Nanobody variants against a bacterial DUF1330 domain-containing protein

Target, a bacterial DUF1330 domain-containing protein: MSEKTLMIVNAVLNPEEKEAFTYYSAQSTPLFKNAGAKPIGKYKITENIVGDKKLQVVVVMEFPNSQVITDVFESEAYKALLPFRDKAFINLNVYIGN

Starting nanobody, numbered sequentially along the chain: QWQLVESGGGLVQAGGSLRLSCTASGFPISSYPTGWYRQTAGNEREWVAFILPSGGTLYADSVKGRFTISRDNAKNTVYLQMNSLKPEDTAVYYCAAQPLPRAGSTLVPALYWGQGTPVTVSS

Co-folded model of the target and the binder:
């Protein structure tokens, strides 16, 4: 049985585009749930100890494997959210790990 | 039932302008993100511009500064003013509206689409 897989989201929200974030969040959440997302944690970043990159929030979710994550990002339903994603975040990085 | 009907496509020379229209029925266009996608042969649809219920606008980098999206709530219509057109803007342009999930549903809502209006920009 393969090791369970984490999706790690590092984000800085755009405070001037809260409406775009609302639409992105509302529509993307069920896509990840349907792919088997199990929430691990949501962490507000309060200070940097080393480095100067800005980061506000880290979200970690567990999935059965990396393919289900990739399938979401390649889906028509997720691609429909790109206008809102592109505006909602000053920075967004999504990683797959274990 | 929701419907979107596009109009205004056609043939235009490079450097020219067109205005696309999208009239909605079955819902108030001011309540949902509504906008435009385009598709060239052999490629996936790509988003172009959206207008939000707040009136805020979103543009793809490839069209920013040349295209302007607007809304007339009284006519329930969204417009795309396309200026300084280039041959690479040649595509079928689709109107799309973004619904929200129903309360208590796990169904992921799809975009509502119009029929498409072809735009050809000749060099």
């Amino acid at each position: 049985m393969s090791e369970k897989t984490l999706m790690i989201v590092n984000a800085v929200l755009n405070p001037e585009e809260k409406e775009a974030f609302t639409y992105y969040s509302a529509q993307s959440t069920p896509l990840f749930k349907n792919a088997g997302a199990k929430p691990i944690g949501k962490y507000k970043i309060t200070e940097n100890i080393v480095g100067d990159k800005k980061l506000q929030v880290v979200v970690v979710m567990e999935f059965p494997n990396s393919q289900v994550i990739t399938d979401v990002f390649e889906s028509e339903a997720y691609k429909a959210l790109l206008p809102f994603r592109d505006k909602a975040f000053i920075n967004l990085n999504v990683y797959i790990g274990n | 039932q929701w419907q979107l009907v596009e109009s205004g496509g056609g043939l235009v020379q490079a450097g020219g302008s067109l205005r696309l229209s999208c009239t909605a029925s079955g819902f108030p266009i001011s309540s949902y993100p509504t906008g435009w996608y385009r598709q060239t042969a052999g490629n996936e649809r790509e988003w172009v511009a959206f207008i939000l219920p707040s009136g805020g606008t979103l543009y793809a980098d490839s069209v920013k500064g040349r295209f302007t999206i607007s809304r007339d709530n009284a006519k329930n219509t969204v417009y795309l003013q396309m200026n300084s057109l280039k041959p690479e803007d040649t595509a079928v342009y689709y109107c799309a509206a973004q619904p929200l999930p129903r309360a208590g549903s796990t169904l992921v809502p799809a975009l509502y689409w119009g029929q498409g209006t072809p735009v050809t920009v000749s060099s």

All structures and binding effects here were model predictions, and experiments might show otherwise.

The first candidate carried P53N and L58W, both in the binder's CDR2. Predicted binding under these replacements was impaired. Neither the starting design nor the candidate could be placed reliably on the target, so contacts offered no explanation. The starting design remained the template, the best design so far.

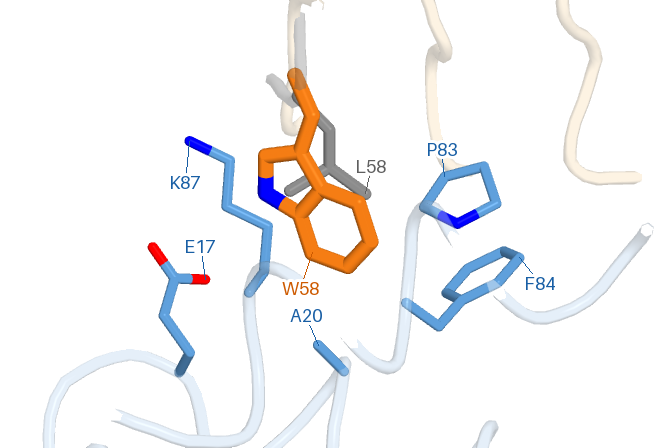
L58W near target Ala20, Pro83, Phe84 and Lys87, with the old side chain in gray, the new one in orange and target residues in blue. Here and below, any dashes link polar atoms that lie close in one sampled model; the discussion ignores those that don't recur across predictions.

The next candidate was built from the template with L52K and P53S in CDR2 and V108F in CDR3. It was predicted to be the weaker binder. Its position on the target was also uncertain, and the loss could not be traced to any one replacement.

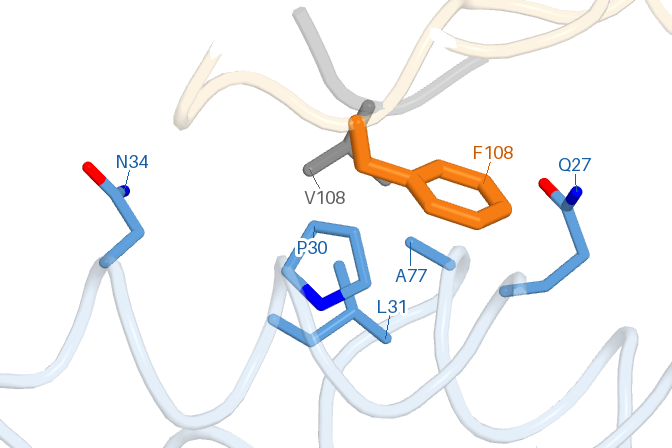
V108F near target Gln27, Pro30, Leu31, Asn34 and Ala77.

Q98V, in CDR3, improved predicted binding. The nanobody now took up a well-defined position, with Val98 against target Phe84. A small nonpolar side chain probably suited this aromatic ring better than glutamine's polar amide had. This candidate became the template.

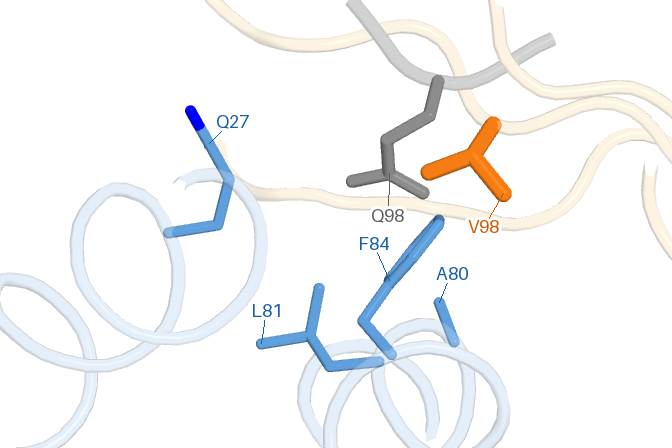
Q98V with target Gln27, Ala80, Leu81 and Phe84.

Per the model, Y32F in CDR1 with L52F and L58I in CDR2 probably enhanced recognition of the target. Phe52 kept leucine's contacts with target Glu19, Tyr23 and Phe84 and also reached Ala20, suggesting that the ring covered this helical surface more fully. Ile58 lay against target Pro83, Phe84 and Lys87, as leucine had, and binder position 32 made no lasting contact in either form. In the framework, Tyr37 lost a hydrogen bond to the backbone of target Lys79, and Trp47 lost contact with target Leu82. All three replacements entered the template, their separate contributions unresolved.

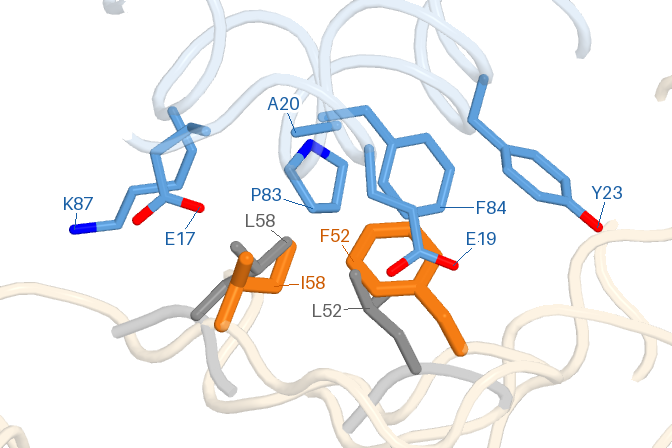
L58I and L52F with target Glu19, Ala20, Tyr23, Pro83, Phe84 and Lys87.

Modelled binding under F52M was impaired. Methionine still met target Glu19, Tyr23 and Phe84 but no longer reached Ala20, and a new hydrogen bond from the backbone of binder Val98 to target Tyr23 did not compensate. A rigid ring seemed to fit here better than a flexible chain, and Phe52 stayed.

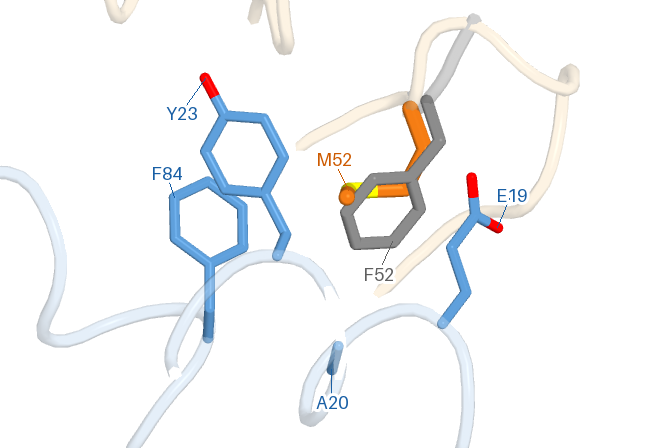
F52M with target Glu19, Ala20, Tyr23 and Phe84.

A candidate with P33M in CDR1 and P53V in CDR2 was built from the template. It was by far the weaker binder in the prediction. Binder Pro33 had rested on target Tyr23 and Phe84, and binder Pro53 on Tyr23. With both replaced, no reliable binding arrangement emerged. Prolines stack well on aromatic rings and stiffen loops, and either role may have mattered.

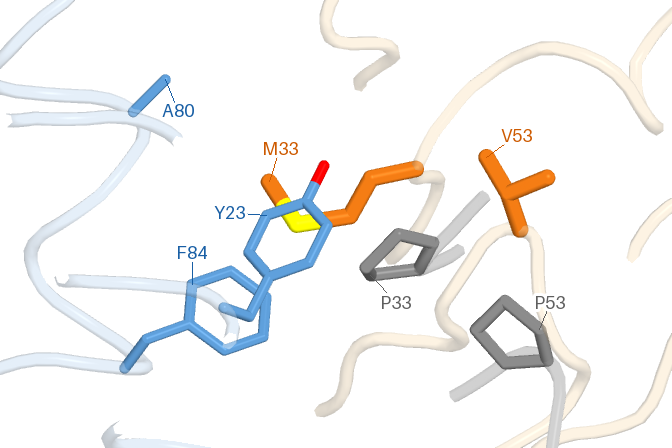
P33M and P53V with target Tyr23, Ala80 and Phe84.

F52Y together with P109D in CDR3 weakened predicted binding. Tyr52 retained phenylalanine's contacts and added a hydrogen bond to the backbone of target Ala20, while Asp109 lost proline's light contact with target Ala77 and Ala80. Burying a hydroxyl or placing a charge beside those alanines may have cost more than the bond returned.

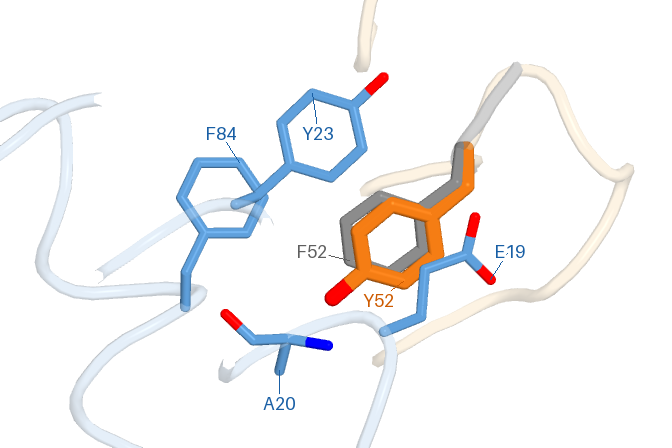
F52Y with target Glu19, Ala20, Tyr23 and Phe84.

Per the model, P53L severely impaired recognition of the target. Leucine did not maintain proline's contact with target Tyr23, and binder Trp47 stopped packing against target Asp86. Since leucine is also nonpolar, this single replacement suggested that position 53 depended on proline's compact shape or its restraint of the backbone.

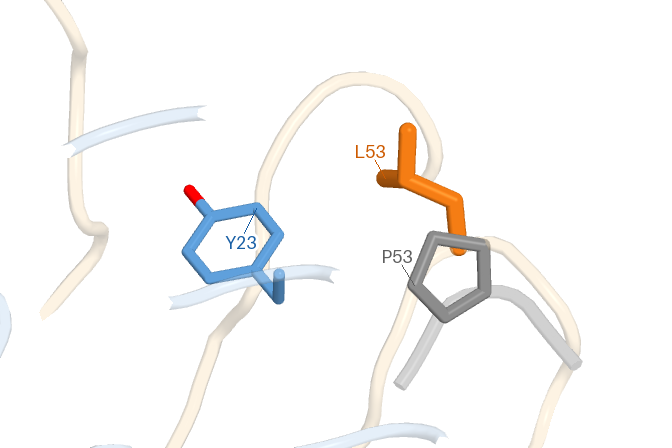
P53L beside target Tyr23.

Computed binding under G56N in CDR2 with V98Y and P109G in CDR3 was impaired. Asn56 grazed target Glu17 as well as Glu19, which glycine had already brushed. Tyr98 lay against target Ala80 and Leu81 instead of Phe84, and Gly109 made no persistent contact. Elsewhere, binder Tyr37 gained a hydrogen bond to the backbone of target Ala80, binder Glu44 a salt bridge with target Lys79, and binder Val108 a contact with target Pro30. Leaving Phe84 or loosening CDR3 may have outweighed these gains.

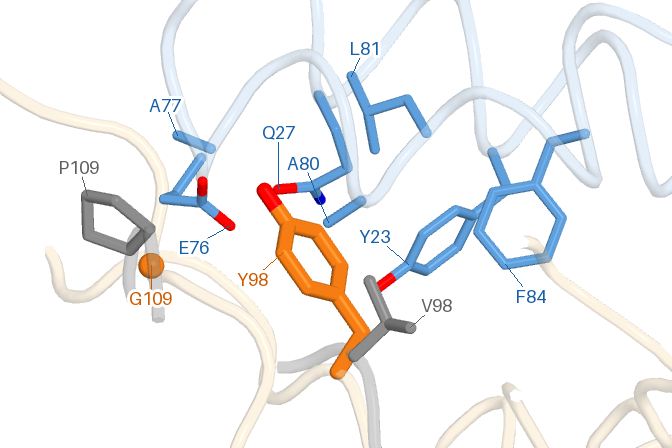
V98Y and P109G with target Tyr23, Ala77, Ala80, Leu81 and Phe84.

The I58V candidate, built from the same template, was predicted to be the weaker binder. Isoleucine had spanned target Pro83, Phe84 and Lys87, whereas valine, one carbon smaller, reached only Lys87. Binder Asp61 also lost its salt bridge to that lysine. New contacts from binder Trp47, the Ser54 backbone and Val108 to target Leu82, Glu19 and Leu31, respectively, did not make up the difference. Isoleucine's extra reach appeared to matter.

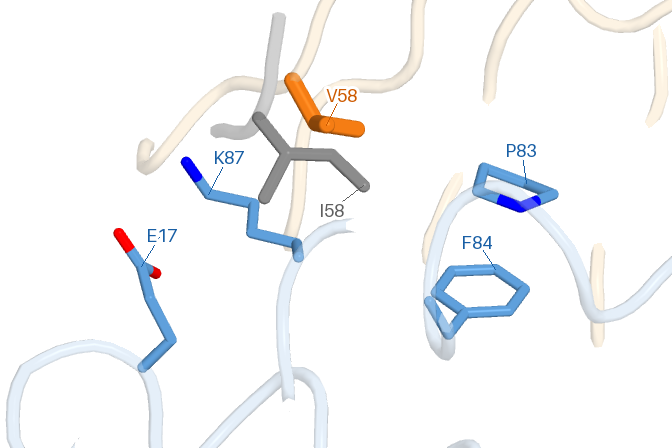
I58V with target Glu17, Pro83, Phe84 and Lys87.

F52R, S54K and P109W together greatly weakened predicted binding, and the nanobody could no longer be placed with confidence. They removed the Phe52 ring from target Tyr23 and Phe84, the CDR2 serine that had hydrogen-bonded to target Glu19, and the proline beside target Ala77 and Ala80. Positive charges might in principle complement Glu19, but arginine was plausibly a poor match for the largely nonpolar patch next to it. The individual effects were not separated.

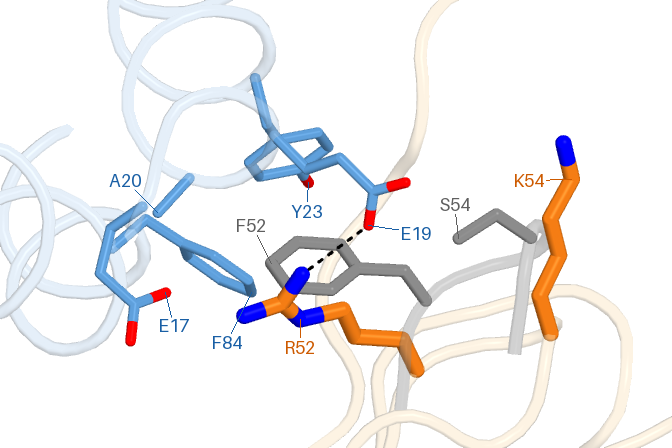
F52R and S54K with target Glu17, Glu19, Ala20, Tyr23 and Phe84.

According to the model, P33Q with S54A sharply impaired recognition of the target, again leaving no dependable placement. Glutamine put a flexible polar chain where proline had met target Tyr23 and Phe84, and alanine lacked the hydroxyl for bonding to target Glu19. Either change could have been responsible.

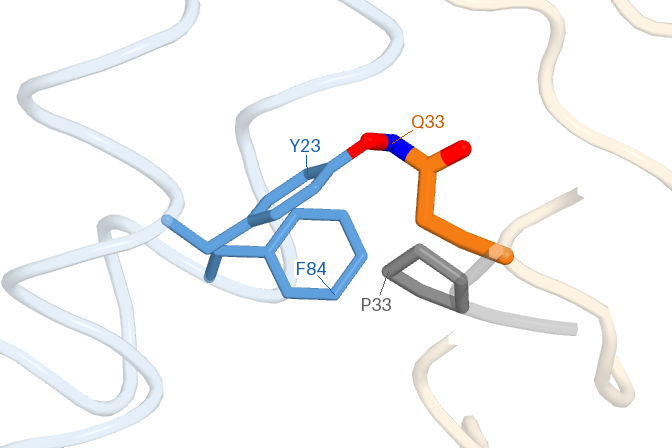
P33Q with target Tyr23 and Phe84.

Predicted binding under P33M and P109N was greatly impaired. Met33 still touched target Tyr23 and Phe84, but Asn109 lost proline's light contacts and the nanobody shifted on the target. Binder Trp47 lost its hydrogen bond to target Asp86 and its packing against Asp86 and Lys87, while the backbone of binder Ser54 gained a hydrogen bond to target Glu19. The longer methionine may have displaced the binder, although a contribution from P109N could not be excluded.

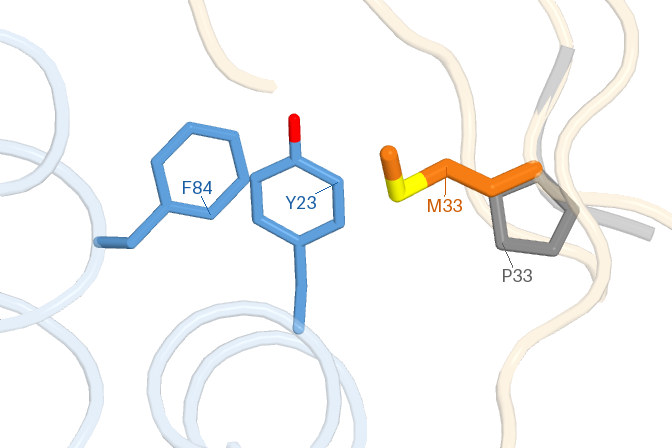
P33M with target Tyr23 and Phe84, the old binder laid onto the new pose.

The P101R candidate, altered in CDR3, was built from the template. It was predicted to be much the stronger binder. Proline had lain against target Gln27, whereas arginine made no lasting target contact. Binder Leu100 also left target Tyr23 and Gln27, and binder Val108 gained contact with target Leu31. These contacts did not readily explain so large a gain, though removing the proline may have let the loop settle more favorably. This candidate became the template.

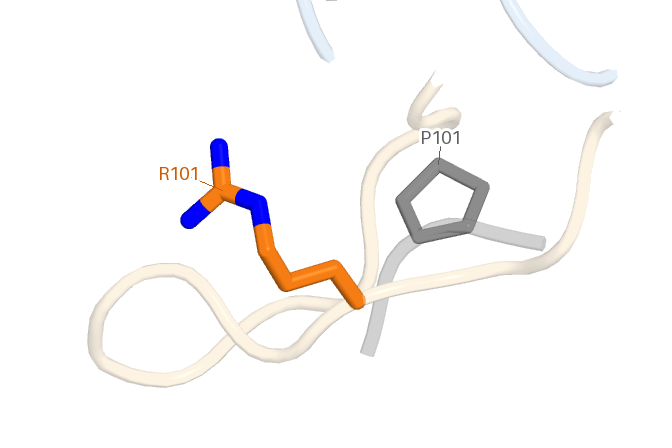
P101R, with the old binder laid onto the new pose and no target residue near enough to draw.

P99V with T106L, both in CDR3, improved modelled binding. Binder position 99 had no stable target contact before or after. Thr106 had only brushed target Asn34, whereas leucine packed against both Pro30 and Asn34. Its larger nonpolar surface may have covered this helix better, though Val99 could also have helped through loop shape. Both replacements joined the template.

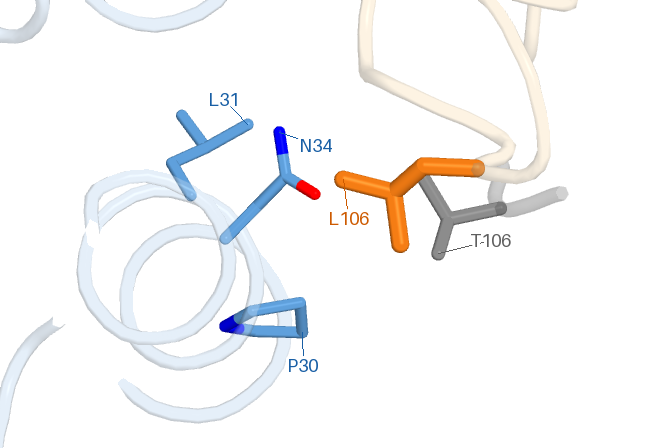
T106L with target Pro30, Leu31 and Asn34.

Per the model, V108L probably left recognition of the target intact. Leucine kept valine's contact with target Leu31 but lost Ala77, and binder Leu106 lost contact with target Pro30. The added bulk brought no evident benefit, so the template kept Val108.

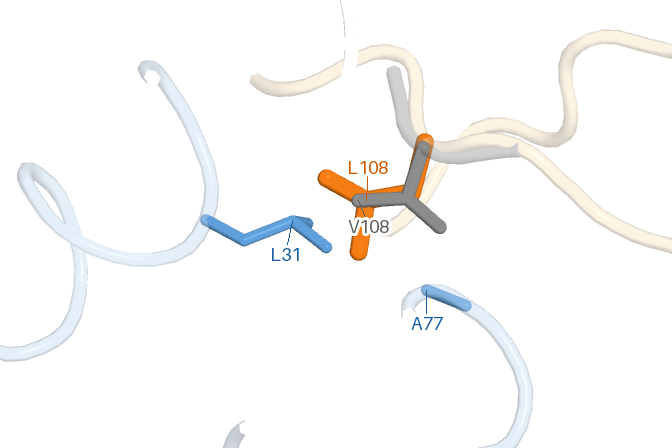
V108L with target Leu31 and Ala77.

The best design overall carried Y32F, L52F, L58I, Q98V, P99V, P101R and T106L. It had a confidently modelled interface and was predicted to bind far better than the starting nanobody.

Final sequence: QWQLVESGGGLVQAGGSLRLSCTASGFPISSFPTGWYRQTAGNEREWVAFIFPSGGTIYADSVKGRFTISRDNAKNTVYLQMNSLKPEDTAVYYCAAVVLRRAGSLLVPALYWGQGTPVTVSS

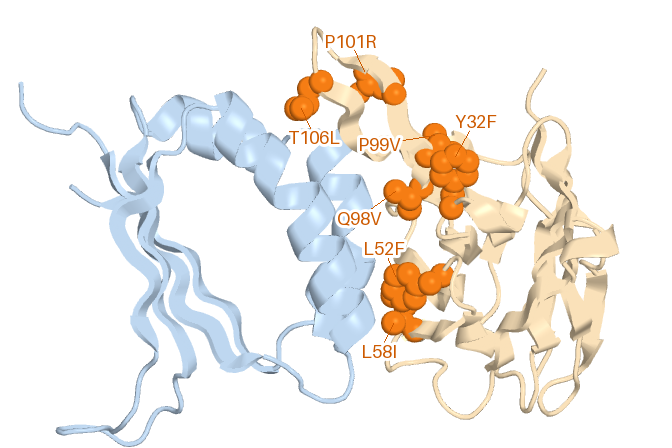
The whole final complex, with the target in pale blue, the binder in pale orange and side chains that differ from the start as orange spheres.

Against this target, the predictions favored closely fitted nonpolar side chains around target Tyr23 and Phe84. On the binder, that meant proline at 33 and 53, phenylalanine at 52, isoleucine rather than valine at 58, and valine at 98, alongside the unchanged Phe50. Polar contacts bordered this core: binder Ser54 hydrogen-bonded to target Glu19 and binder Trp47 to target Asp86, while the binder's Asp61 and Tyr59 backbone engaged target Lys87. In CDR3, the favored design set nonpolar residues along the target helices, with Leu106 on Pro30 and Asn34, Val108 on Leu31 and Ala77, Pro109 on Ala77 and Leu81, and Leu111 on Ala80. Arginine was strongly preferred to proline at binder position 101, despite having no steady target contact.

The predictions argued against replacing binder Pro53, trading the Phe52 ring for a flexible chain, or shortening Ile58. Candidates that replaced binder Pro33, Ser54 or Pro109, or put a charge at 52 or a large ring at 98, were also disfavored, although those changes were only tried in combination with others.